The target is Maturase K from Bacilli, possibly a single domain of it: MNTDNNIFQLPAEIDLLFDNKKLDVLIYLVTMYHLAVNFRKRRFSLEQLLYYYSIIYFESHEINSPLIYKYLRDKKRVNEIMIYLENLHFIQIHGDIFTPINKLKISVTQRGIGAIDALESDSVEMYLNKIFIIIRDYPYETMSTRFNHLLYEGEF

The starting design is a 63-residue minibinder: GESIFEIFEKKYLPDANEEEEEIAELAFEFFSLVSGDDIDEDDLEDLLAFFLFFYRLFYKNNQ

Co-folded model of the target and the binder:
């Protein structure tokens, strides 16, 4: 029985947002943009991207275990999002069809960087700055052991 | 005819205040970036998801 959650608020918003692959594409693209442009990372692991997705999507610096289980373990969905980004020419996937997904490396392209840079309105800058602050203050490197434990061993 | 953005606003935000309009425009900019060329009425629920995502992000402190 779901007794202590705000069921009307959280499930409705979660169902709408989780079933939107284009929103996922946006969140991953902006994350990779910052990692490349502002944090000087050339290549990203899937775990790193999943971590940032989870804290950005939920606007929380705490790892949310139930939503990690529902969404981040769906490797087919994550792969479809990465292929979508590759088809837009915004990312490059480093590996081949035999490379395990958790060993793939991903980079953002100049076309991906340029697409974000072309959006120069004040509102876009405010959003980009909010994401920059999250990545700066909660880097994957400080959280990786806890996050990877939840991602792969799953005590929900 | 009406643009897709105008149809979205009439359907989901008919009485939007200035702040909601700014969020709607922000949502449409990013939605257009990731959607490519062919945005139609079948995409409006996805655009609503973008609006709700940005609205929550900018107005979380109003609770």
């Amino acid at each position: 029985m779901n007794t202590d959650n705000n069921i009307f608020q959280l499930p409705a918003e979660i169902d709408l947002l989780f079933d939107n692959k284009k929103l996922d594409v946006l969140i991953y693209l902006v994350t990779m943009y910052h990692l490349a442009v502002n944090f000087r990372k050339r290549r990203f692991s899937l775990e790193q991207l999943l971590y940032y997705y989870s804290i950005i999507y939920f606007e929380s610096h705490e790892i949310n275990s139930p939503l990690i289980y529902k969404y981040l373990r769906d490797k087919k969905r994550v792969n479809e999002i990465m292929i979508y980004l590759e088809n837009l020419h915004f990312i490059q996937i480093h590996g081949d069809i035999f490379t395990p997904i958790n060993k793939l490396k991903i980079s953002v392209t100049q076309r991906g960087i340029g697409a974000i840079d072309a959006l120069e309105s004040d509102s876009v800058e405010m959003y980009l700055n909010k994401i920059f602050i999250i990545i700066r203050d909660y880097p994957y490197e400080t959280m990786s052991t806890r996050f990877n434990h939840l991602l792969y061993e799953g005590e929900f | 005819g009406e643009s897709i953005f105008e149809i979205f606003e009439k359907k989901y935000l008919p009485d939007a205040n200035e702040e909601e309009e700014e969020i709607a425009e922000l949502a449409f900019e990013f939605f257009s970036l990731v959607s490519g060329d062919d945005i139609d009425e079948d995409d409006l629920e996805d655009l609503l998801a973008f609006f709700l995502f940005f609205y929550r992000l900018f107005y979380k402190n109003n609770q």

The site is a largely helical surface where target L23, L26, F90, L119, V124 and Y127 form a hydrophobic patch, edged by polar N20, K22, E59 and S121. The binder lays its second and third helices across it. All structures and binding outcomes here come from computer prediction, and none has been measured in the lab. Each round mutates the baseline, meaning the best binder design so far.

Q: What do F30I and R56Y do together? Binder F30 rests on target L26, L119, V124 and Y127, while binder R56 forms a salt bridge with target E13.

A: The pair is predicted to impair binding. I30 reaches only target L26 and V124, and Y56 trades the salt bridge for contact with target L10. Either loss could be responsible.

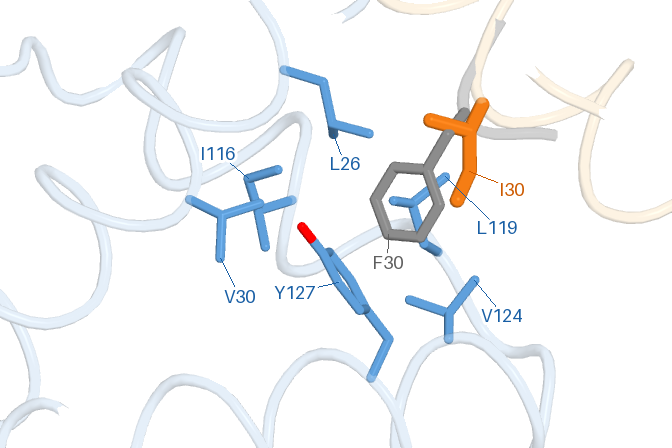
F30I, with the old side chain gray, the new one orange, and target residues including L26, L119, V124 and Y127 blue. These views use one predicted model apiece and draw its polar contacts as dashes; the text follows the consensus of the predictions, so the two can differ.

Q: Binder E29 hydrogen-bonds to target S121. What happens with E29L?

A: The variant is predicted to bind far worse, and it cannot be placed reliably on the target. Leucine's side chain cannot accept a hydrogen bond, which may be the problem.

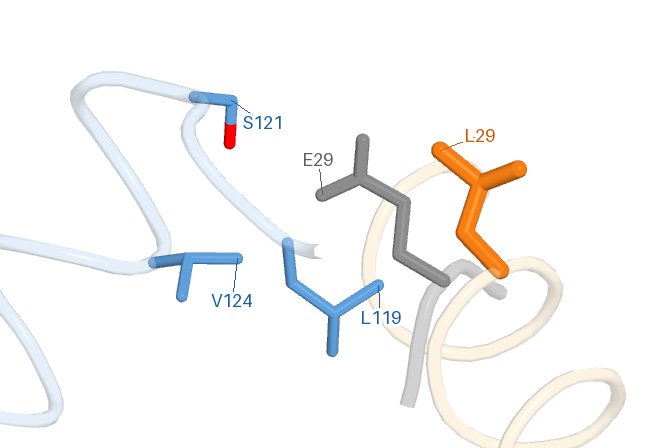
E29L overlaid on the baseline pose, near target L119, S121 and V124.

Q: How about E29G, which removes the side chain that meets target S121?

A: This too is expected to be a far weaker binder, with no dependable pose. Both replacements give up the carboxylate, suggesting that it matters, and glycine may also loosen the helix.

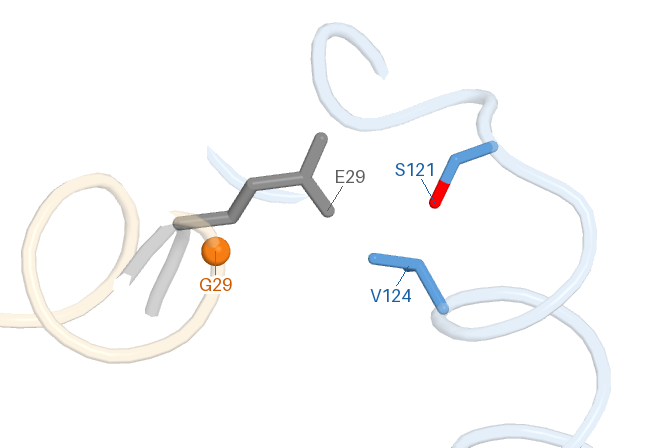
E29G overlaid on the baseline pose, beside target S121 and V124.

Q: Binder L33 nestles among target F90, A115, I116 and L119. How does L33N fare?

A: It is far inferior by the score. N33 hydrogen-bonds to the backbone of target A115 and still touches L119, but leaves F90 and I116. Binder L57 also loses target K130. One hydrogen bond probably cannot repay the cost of putting an amide in a greasy pocket.

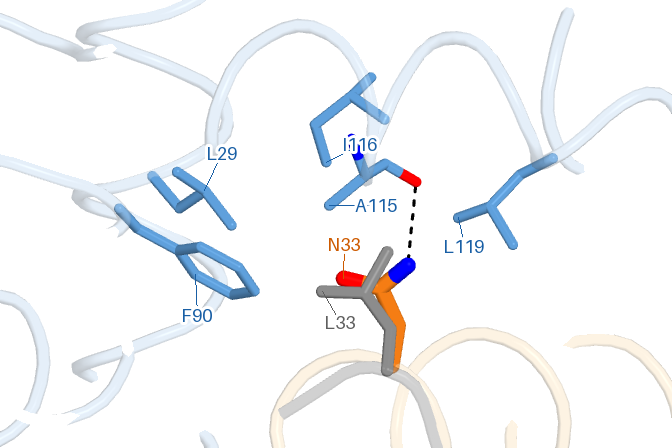
L33N among target F90, A115, I116 and L119.

Q: What comes of L26P with F53Y? Binder L26 lies against target S123 and V124, and binder F53 against target L23, I27 and Y127.

A: Predicted binding is much worse, and the placement is too uncertain to read contacts from. Proline tends to break helices, making it a plausible cause, but this round cannot separate the mutations.

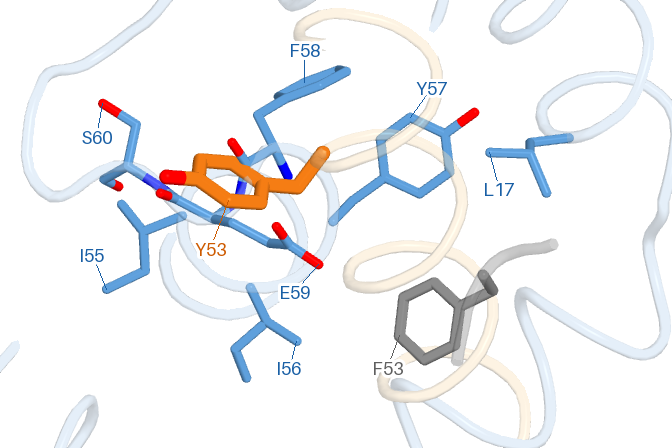
F53Y overlaid on the baseline pose, near target I56, Y57 and E59.

Q: Binder L57 touches target E59, Y127 and K130. What does L57M change?

A: It is predicted to improve binding, and L57M enters the baseline. M57 stays on target Y127 and makes a backbone hydrogen bond with target E59. Binder R56 gains a salt bridge to that same glutamate, and binder F51 reaches target I7. Flexible, unbranched methionine may let the helix settle more comfortably.

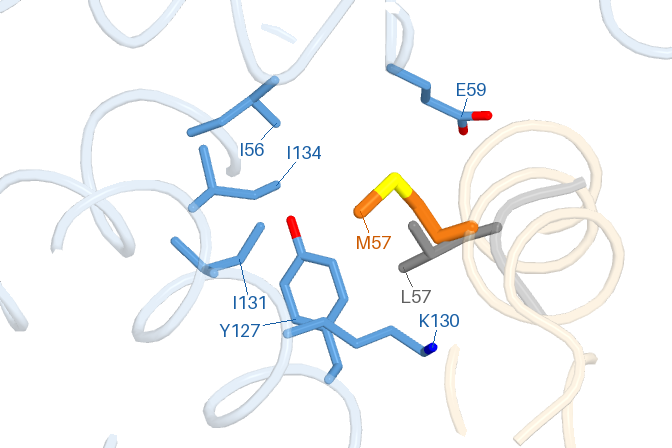
L57M with target E59, Y127, K130 and I131.

Q: What about F58Y plus Y59W? Binder F58 covers target M126, Y127 and K130, whereas binder Y59 has no consistent partner.

A: The design is predicted to bind worse. Neither new ring holds a steady contact, and binder R56 loses its bridge to target E59, although binder F53 gains target Y57. An added hydroxyl may fit poorly at position 58, but the tryptophan could also contribute.

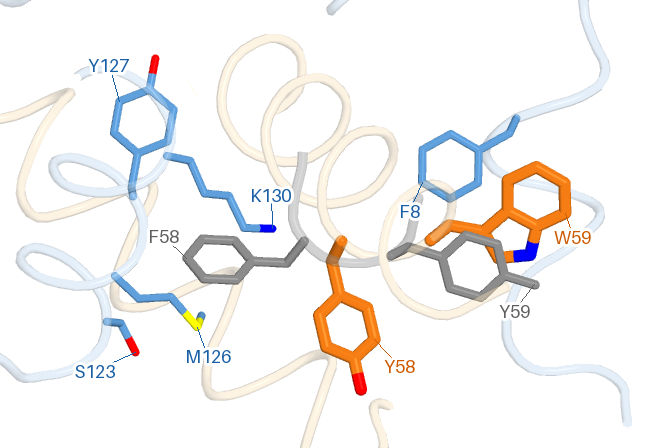
F58Y and Y59W with target F8, M126, Y127 and K130.

Q: How does F30M compare, given that the binder's ring meets target L26, L119, V124 and Y127?

A: Predicted binding is about the same, so the baseline stays. M30 keeps all those partners, and binder E29 picks up target V124. A long hydrophobic chain can apparently stand in for the ring.

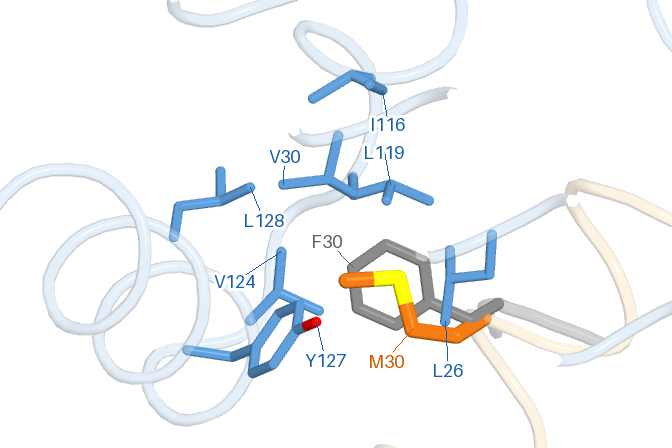
F30M among target L26, L119, V124 and Y127.

Q: Binder L52 only grazes target L10, E13 and I14, and binder Y59 makes no lasting contact. What follows from L52K and Y59L?

A: The score hardly moves, and neither mutation is kept. K52 touches target L16, L59 stays unengaged, and binder E29 and M57 gain target V124 and I131, respectively. Both mutated positions seem peripheral.

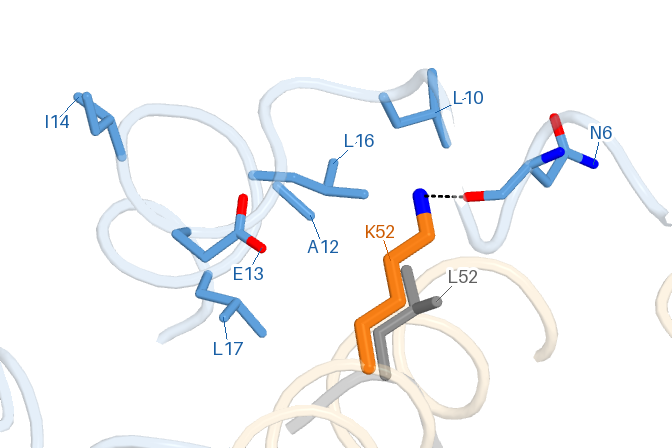
L52K near target L10, E13, I14 and L16.

Q: What is the effect of Y55V with R56W? Binder Y55 leans on target I7, while binder R56 pairs with target E59 and hydrogen-bonds to the backbone of target F58.

A: A weaker binder is expected. W56 lies against target Y57 and F58 without the polar links, and neither binder V55 nor F51 holds target I7. Binder F53 gains target Y57, but the new packing seems not to cover the losses.

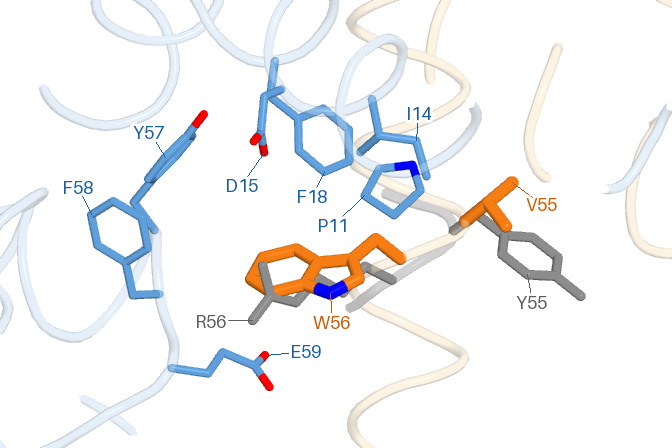
R56W and Y55V with target I14, Y57, F58 and E59.

Q: Binder L26 sits against target S123 and V124. How does L26Y turn out?

A: It is predicted to impair binding severely. Y26 keeps only target S123. Binder R56 loses its bridge to target E59, and binder F51 loses target I7, while contacts appear elsewhere with target L16, H61 and S123. Such scattered changes suggest that the bulky ring shifts the whole binder.

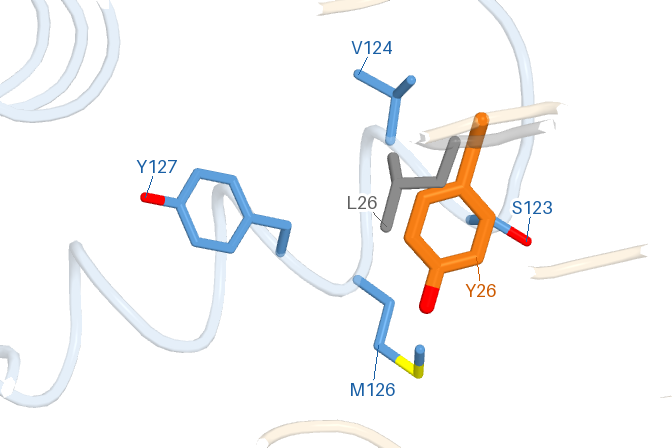
L26Y beside target S123, V124, M126 and Y127.

Q: What if F54L is paired with Y59F? Binder F54 spans target L26 and Y127, and binder Y59 has no regular contact.

A: The result is far inferior by the score. L54 keeps target Y127 but loses L26, and F59 finds no steady partner. Binder M57 gains target I131 as binder F51 loses target I7. Since position 59 tolerated leucine earlier, the lost ring at 54 is the likelier cause, though it is not tested alone.

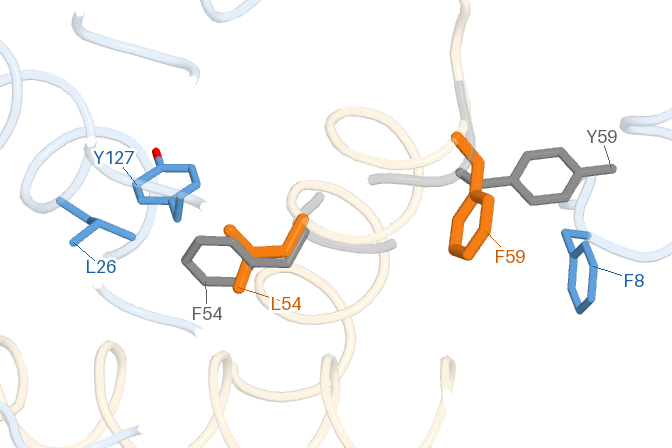
F54L and Y59F with target F8, L26 and Y127.

Q: And F30I with F50V? Binder F30 contacts target L26, L119, V124 and Y127, and binder F50 contacts target K22, L23 and L26.

A: This design is predicted to bind much worse. I30 misses target L119 and V50 retains only target L23, despite gains elsewhere at target I7 and I131. These shorter, beta-branched residues probably underfill the interface and may suit the helices less well.

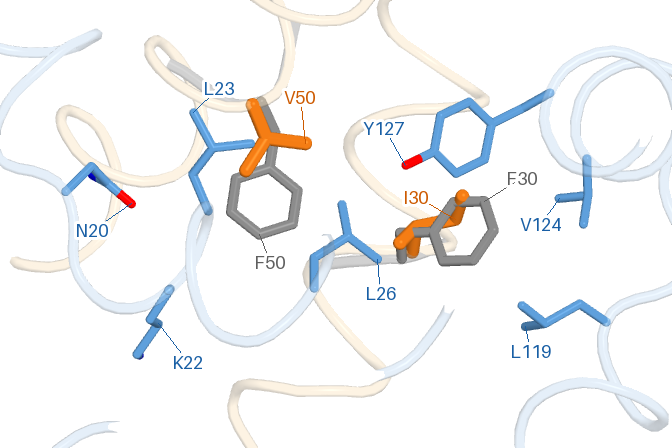
F30I and F50V with target K22, L23, L26, L119 and Y127.

Q: What happens when F30M joins F53Y? Binder F30 meets target L26, L119, V124 and Y127, and binder F53 now meets target L23, I27, I56 and Y127.

A: The pair is superior by the score, and both mutations join the baseline. M30 preserves the ring's contacts. Y53 swaps target I56 for Y57 and adds a hydrogen bond to target Y127. Binder S35 exchanges its hydrogen bond to target K22 for a backbone one with target Y84, and binder F51 leaves target I7.

Because F30M alone was neutral on the same baseline, the gain likely comes from tyrosine, by itself or together with methionine. Its hydroxyl finds a partner while its ring continues to pack.

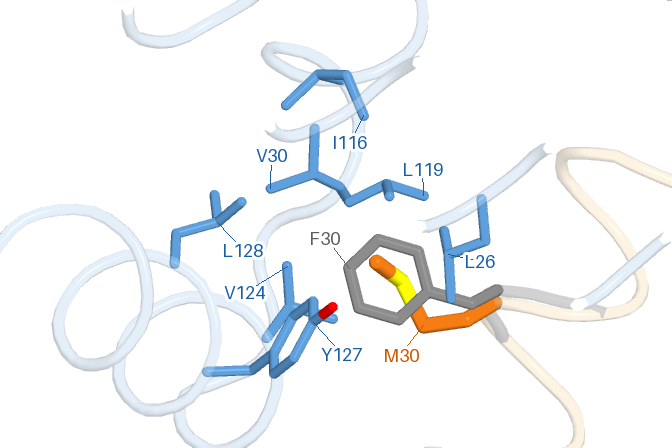
F30M surrounded by target L26, I116, L119, V124 and Y127.

Q: Binder I39 sits in a loop with no steady target partner, and binder D46 hydrogen-bonds to target N20. What do I39V and D46E do?

A: Predicted binding is essentially unchanged, and the baseline stands. V39 remains unengaged, E46 bonds to the backbone of target K22, and binder S35 regains its bond to that lysine. One polar arrangement appears as good as the other.

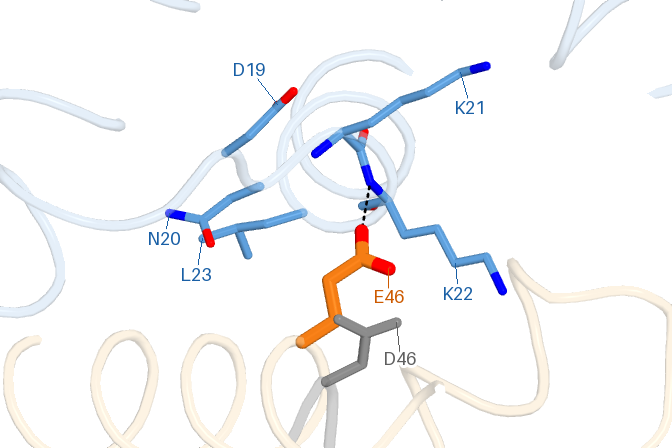
D46E near target N20, K21 and K22.

Q: What about L26M with M30Q? Binder L26 touches target S123 and V124, and binder M30 touches target L26, L119, V124 and Y127.

A: A far weaker binder is expected, with no trustworthy pose to explain why. Glutamine's amide may be unwelcome on this hydrophobic patch, but L26M could share the blame.

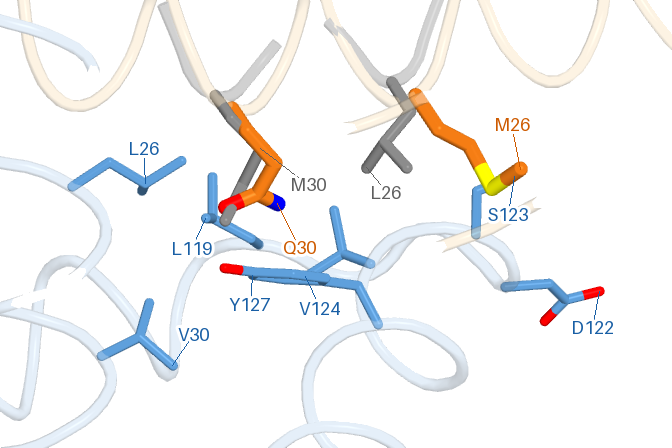
M30Q and L26M overlaid on the baseline pose, with target L26, L119, S123 and V124.

The best design carries F30M, F53Y and L57M, and is predicted to bind far better than the start, with a confidently modelled interface: GESIFEIFEKKYLPDANEEEEEIAELAFEMFSLVSGDDIDEDDLEDLLAFFLYFYRMFYKNNQ

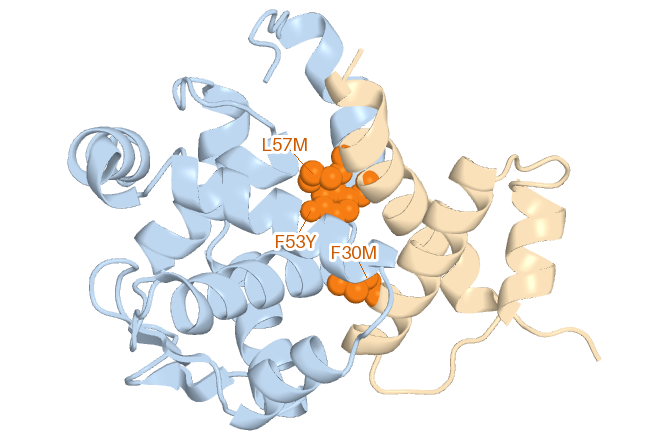
The final complex, with the target pale blue, the binder pale orange, and side chains that differ from the start as orange spheres.

For this target, the predictions favor a well-filled hydrophobic center. On the binder's second helix, that means leucine at 26 and 33, and methionine or phenylalanine at 30. On the third, they favor phenylalanine at 50, 54 and 58, tyrosine at 53 and methionine at 57, together covering target L23, L26 and Y127. The evidence for those aromatic positions comes from paired mutations.

Around that center, the predictions favor binder E29 facing target S121 and binder R56 facing target E59. Binder positions 39, 46, 52 and 59 appear more forgiving. The changes to avoid are polar amides in the hydrophobic patch, smaller residues that leave it uncovered, proline or a bulky ring at binder position 26, and removal of the charged side chains at 29 and 56.